User: The target is a bacterial UPF0175 family protein: MLVQLQVPDDIAAKLAEKWTDLPRCALEALAVDAYREGVLTAYEVQRMLGLSSRWKTEEFLKRSGAELRYTESDLREDAATLRRALSR

The starting nanobody, numbered sequentially along its chain: QVQLQESGGGLVQAGDSLRLSCTTSGSTLDLPLMGWFRQAPGEEREFGASISSSGNTNYADSVKGRFTISRDNAKNTVYLQMNSLKAEDTAVYYCAASLSSLYSRTSGYDYWGQGTQVTVSS

Modelled complex:
């Protein structure tokens, strides 16, 4: 889906002095806010932004001031993974 | 891990041109923002130019019209074409890359090269 935004020309010019790629900046800002609000998972942020790895995505979220979430599901998956590694 | 390697620095005369290159070694770089910074002796590192993954560019006022940043995605390389060089362009030039296009004309980039010396004699 294409999302289109209108920004007054004088305001857009001020933003462009600081930010090299305004459409990308808007996309990143939306992704960070959606993550903070629990609307998107880190994996969905990765897909939205086209980042090549989960680690890059988590670094992006951290530098953007978003606190990374570690859910009960993540905890259960990590525990199961550890049990499998130890039983090898 | 992302690693950046600059090349193309050297000693030139005022008025000359020089082309800097920045390549990644090892992994494919899929980053939204690449840039060139420079640091003269005794000064803070300053923004020179940036290029986004979509090809948008931004330049510091001191280099506009003389420097051109470009990108070759097939080679994972970013170039800085420097024309009409002046003695005040003498600096160590750093390539940088960011996971985010959200602003940094300062040292907020995530990955940095080691720098290449450019010296312009008058």

Model: The structures and effects described here are computed predictions, not measurements, and real binding may differ.

User: What happens with the nanobody replacements T28N, S50V and G108S?

Model: T28 in CDR1 has no steady contact, S50 in CDR2 hydrogen-bonds to target T20, and the backbone of G108 in CDR3 bonds to target R63. Predicted affinity is about unchanged, so the parent sequence stays. The mutant cannot be placed reliably, leaving its contacts unknown.

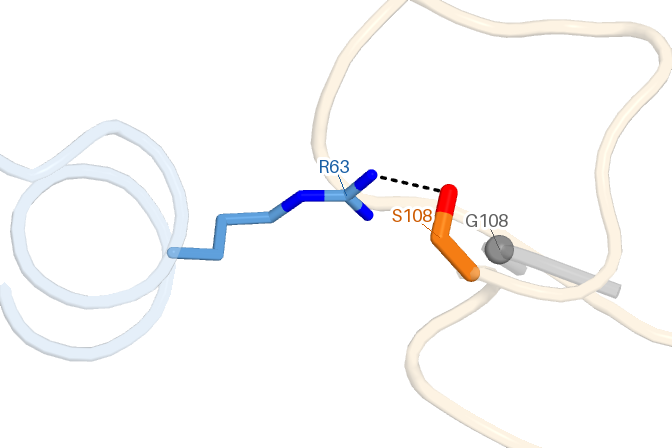
G108S beside target R63, with the old side chain gray, the new one orange and target residues blue. Only one of the repeated predictions is pictured each time, with dashes for its possible hydrogen bonds; the text goes by what most predictions agree on, which may be fewer bonds.

User: What about P32A and Y103I?

Model: P32 in CDR1 rests on target R24, and Y103 in CDR3 on target K18 and W19. The prediction is roughly level, and neither replacement is kept. A32 only grazes target E28, and I103 those same K18 and W19 residues. New hydrogen bonds from binder S101 may compensate.

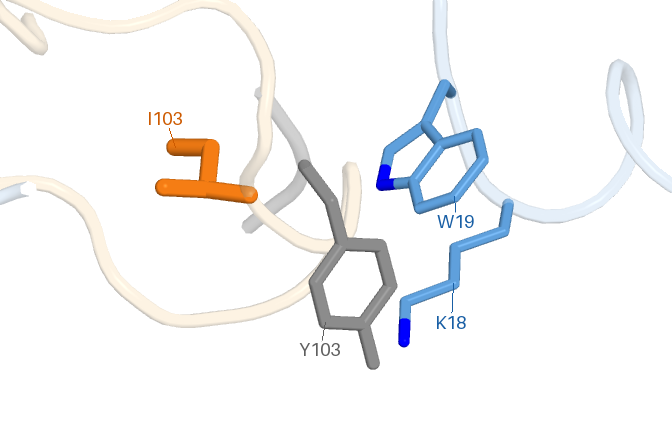
Y103I with target K18 and W19.

User: And D30R with L102Q?

Model: D30 in CDR1 touches target S52, and L102 in CDR3 touches target C25. Predicted affinity is lower, with no dependable placement. Reversing a charge or making a hydrophobic contact polar could each be responsible.

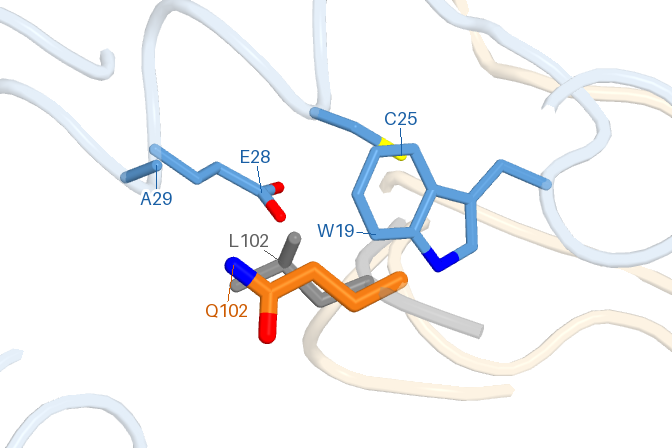
L102Q with target W19, C25, E28 and A29.

User: How do S50T and R105S fare?

Model: S50 bonds to target T20, while R105 in CDR3 lies against target K18. There is no clear predicted change, so the parent sequence stands. T50 merely brushes T20 and S105 has no steady partner, suggesting neither original contact is essential here.

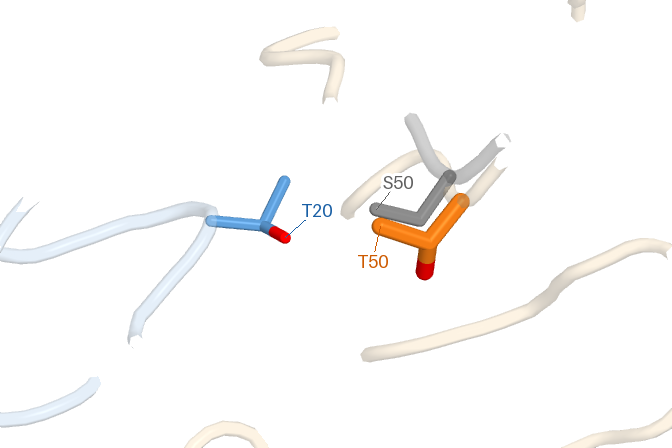
S50T with target T20.

User: What do I51V and Y103T do?

Model: I51 in CDR2 skims target T20, and Y103 covers target K18 and W19. The modelled interface improves, making this the parent sequence. V51 still skims T20, but T103 hydrogen-bonds to target R63. Binder S101 gains a bond to target E28, and the L102 backbone one to target W19. Isoleucine at 103 brought no gain, so the hydroxyl may matter, though the accompanying replacements differ.

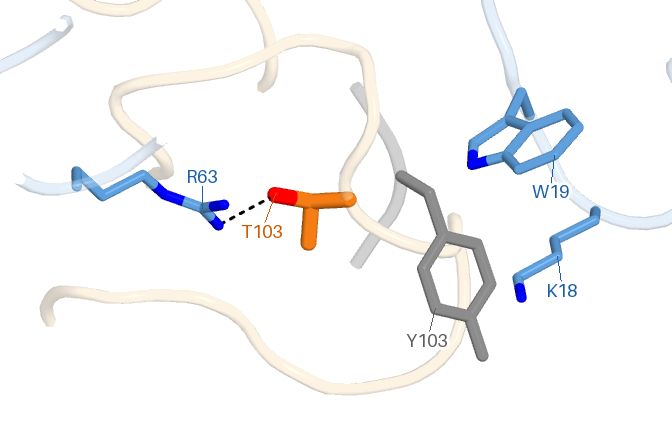
Y103T with target K18, W19 and R63.

User: What about S98P and L102K, both in CDR3?

Model: S98 bonds to target R63, while L102 bonds to target W19 and nestles against C25 and A29. This mutant comes out behind in the prediction. The nanobody shifts, P98 loses R63, and K102 rests only on W19. Proline lacks the hydroxyl, and lysine probably suits the nonpolar patch poorly.

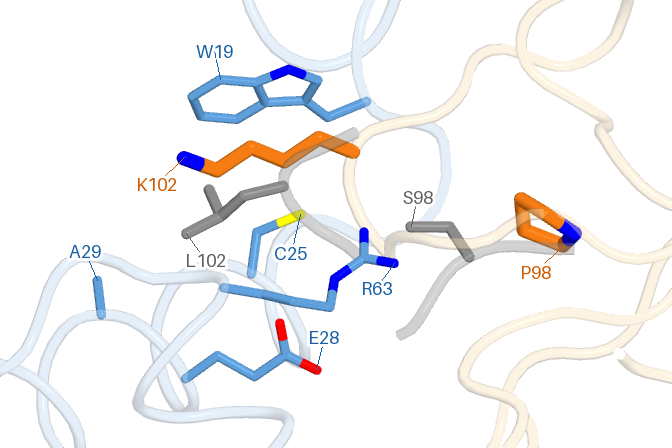
L102K and S98P with target W19, C25, E28, A29 and R63.

User: And N56I with D110R?

Model: N56 in CDR2 touches target T20, and D110 in CDR3 forms a salt bridge with target R63. The result is a predicted loss, without a trustworthy arrangement. Arginine facing R63 would turn attraction into repulsion, a plausible but unisolated cause.

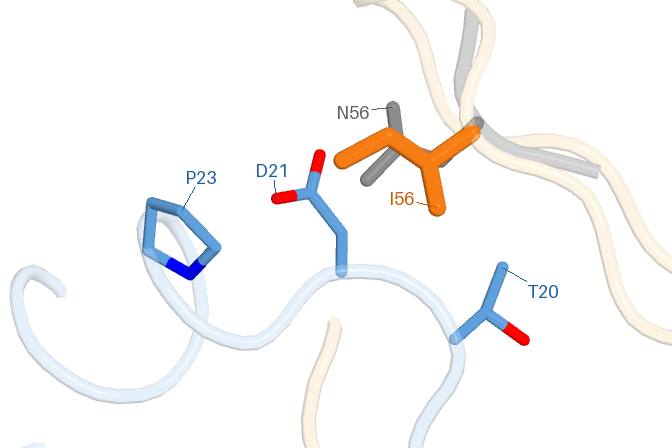
N56I with target T20, D21 and P23.

User: How about S53R and T57Y in CDR2?

Model: S53 is just within reach of target R24, and T57 of target T20. The modelled interface deteriorates. Y57 adds little contact, while R53 puts a positive charge near R24, which is probably unfavorable. Binder S101 also loses a bond to target E28.

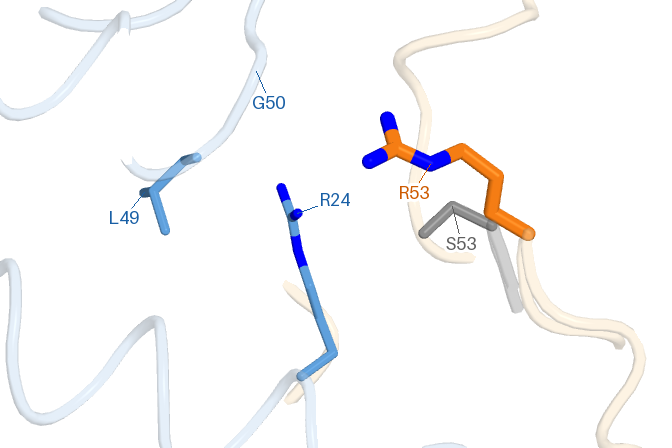
S53R with target R24, L49 and G50.

User: What follows from S101L, S104D and G108S in CDR3?

Model: S101 touches target R24 and bonds to C25 and E28. S104 lies on target K18, and G108 now only grazes R63. Predicted affinity is lower, and the placement is uncertain. Leucine may be too bulky at 101, but the other replacements could contribute.

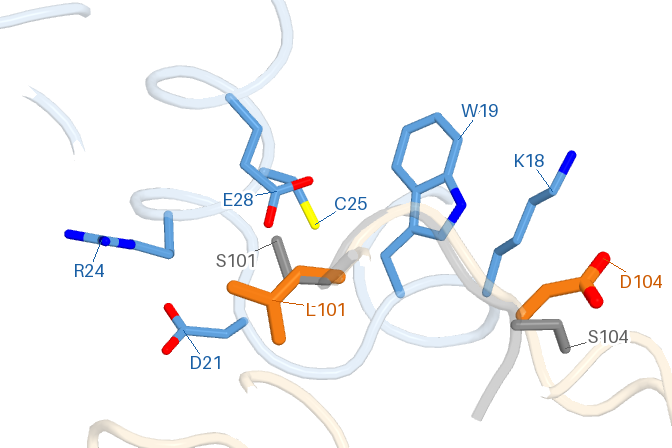
S101L and S104D with target K18, W19, D21, R24, C25 and E28.

User: And N56L with N58L in CDR2?

Model: N56 rests against target T20, which N58 hardly reaches. The pair gives a predicted gain and becomes the parent sequence. L56 spans target T20 and D21, and L58 spans E17 and T20. Broader nonpolar contact seems to outweigh the bonds binder R105 loses to target E17 and K18.

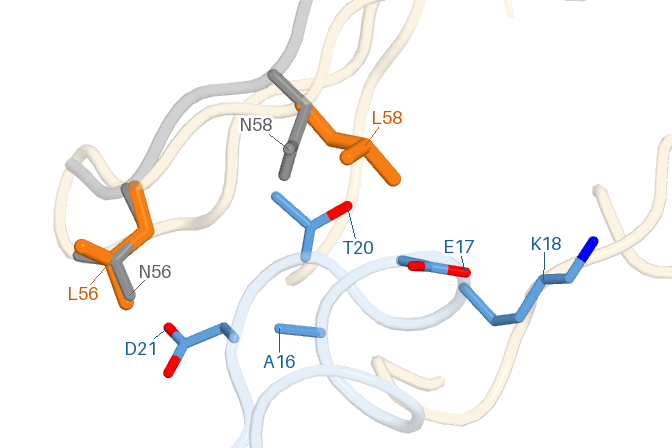
N58L and N56L with target A16, E17, K18, T20 and D21.

User: What about L58I and S98T?

Model: L58 contacts target E17 and T20, and S98 bonds to target R63. Predicted affinity is much lower. I58 keeps only T20 and T98 still bonds to R63, while binder S50 loses its bond to T20. Branching near the backbone may fit poorly, but the contacts hardly explain so large a drop.

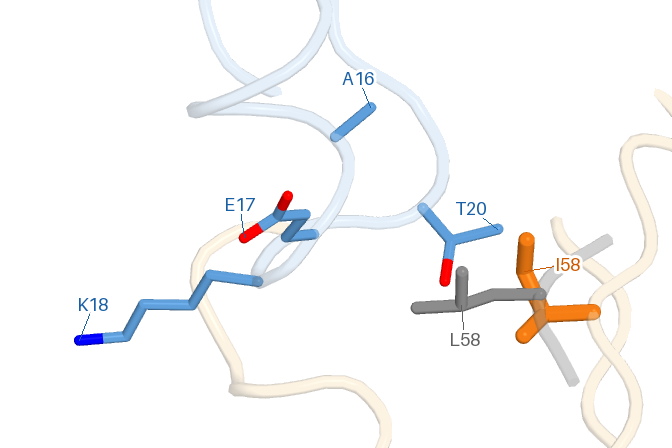
L58I with target A16, E17, K18 and T20.

User: How do L56S, S101A and R105P fare?

Model: L56 touches target T20 and D21, S101 touches target R24 and C25 and bonds to E28, and R105 has no steady partner. The mutant comes out ahead in the prediction and becomes the parent sequence. S56 keeps both contacts, so leucine seems unnecessary there. A101 keeps its packing and backbone bond without a hydroxyl. P105 meets target K18 and may stiffen the loop, though no single replacement can be credited.

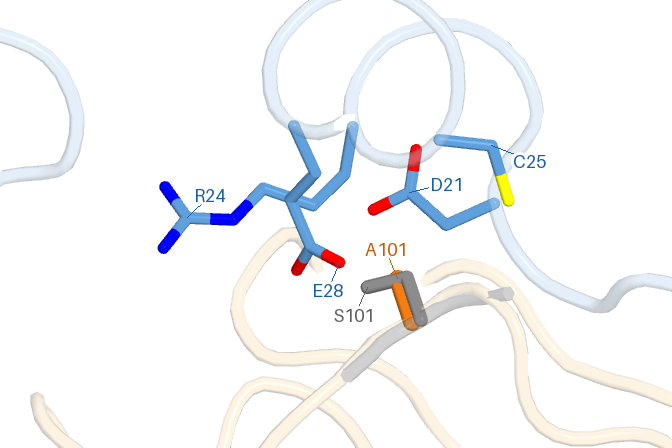
S101A with target D21, R24, C25 and E28.

User: And S98Q with P105V?

Model: S98 bonds to target R63, and P105 leans on target K18. A large predicted loss follows, with no reliable placement. Glutamine may be too long for that bond, or valine may loosen the loop.

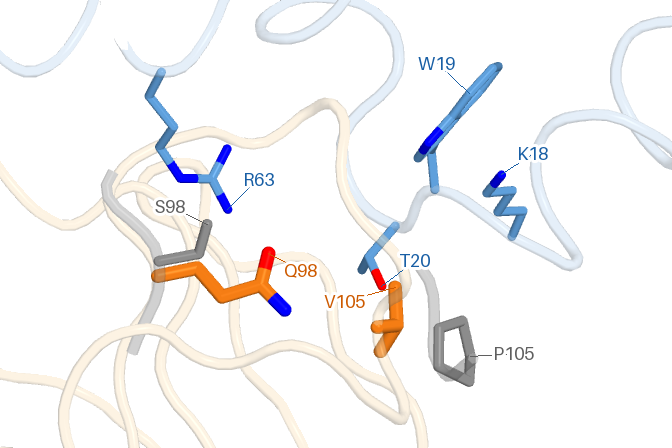
P105V and S98Q with target K18, W19, T20 and R63.

User: What do L29S, S104R and T106N do?

Model: L29 in CDR1 brushes target G50 and L51, S104 touches target K18, and T106 in CDR3 has no steady contact. The modelled interface deteriorates. S29 and N106 lack lasting partners, R104 moves to target W19, and binder Y111 loses a bond to target E59. Arginine may sit poorly near the positive K18.

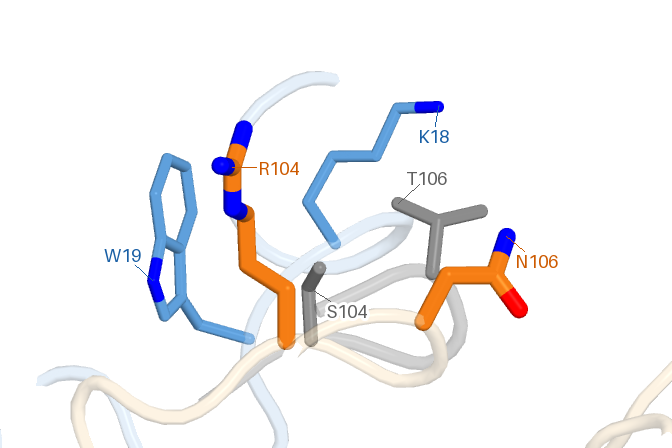
S104R and T106N with target K18 and W19.

User: What about S104R with S107E?

Model: S104 lies against target K18, while S107 in CDR3 has no regular partner. Predicted affinity is lower. E107 finds no partner either, and R104 again turns to target W19. Binder A101 loses target C25, and L102 loses W19. The repeat casts suspicion on R104, although it never appears alone.

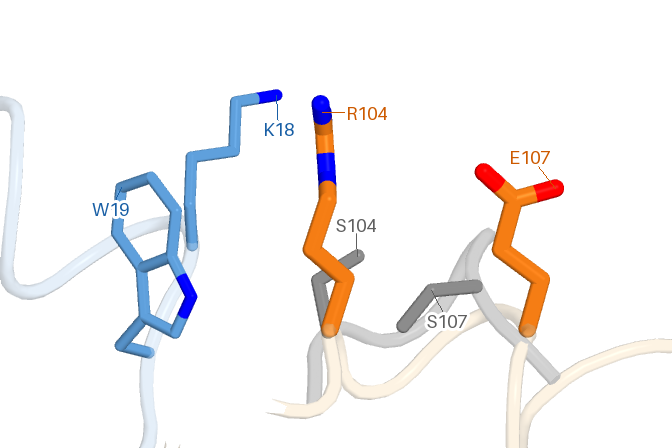
S104R and S107E with target K18 and W19.

User: And L99Q with A101E?

Model: L99 in CDR3 lies along target E59 and R63, while A101 fits against target R24 and C25, its backbone bonding to E28. This mutant falls far behind in the prediction and cannot be placed with confidence. Glutamate may crowd the site and repel E28, while glutamine gives up leucine's nonpolar surface.

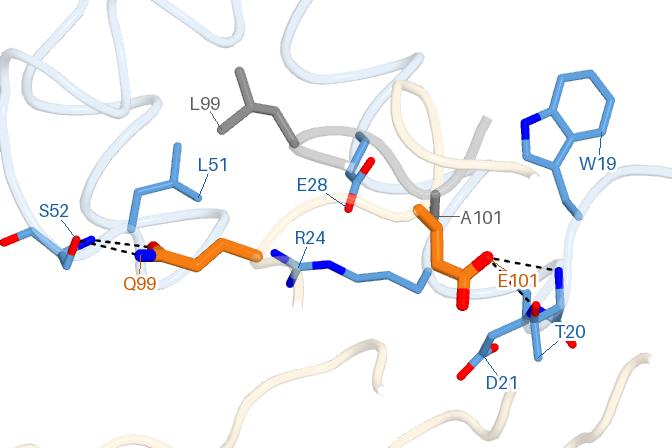
A101E and L99Q with target W19, T20, D21, R24, E28, L51 and S52.

User: Which design is best overall?

Model: The one carrying I51V, N56S, N58L, S101A, Y103T and R105P: QVQLQESGGGLVQAGDSLRLSCTTSGSTLDLPLMGWFRQAPGEEREFGASVSSSGSTLYADSVKGRFTISRDNAKNTVYLQMNSLKAEDTAVYYCAASLSALTSPTSGYDYWGQGTQVTVSS

Its predicted affinity is much higher than the starting nanobody's, with moderate confidence in the interface.

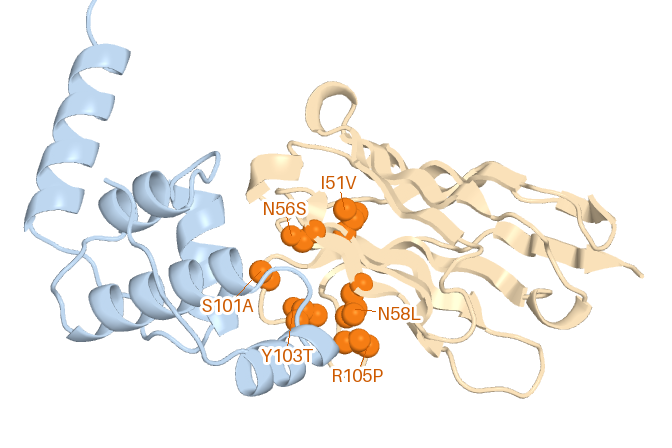
The whole final complex, target pale blue and binder pale orange, with side chains that differ from the start as orange spheres.

User: What does this target want from a binder?

Model: The predictions favor a CDR3 that surrounds target R63, with hydroxyls from S98 and T103, a negative charge from D110, and packing from L99. Binder S100 and the A101 backbone bond to target E28. A small residue suits 101, hydrophobic L102 suits target W19 and C25, and compact S104 and P105 suit target K18.

In CDR2, they favor serines at 50, 52, 54 and 56 around target T20 and D21, with L58 against target E17. Binder D30 adds bonds to target S52.

They disfavor bulk at 101, polar residues at 102, replacing S98, and arginine at 30, 53, 104 or 110, near the target's own positive charges. Every mutant combines replacements, so these individual preferences remain inferences.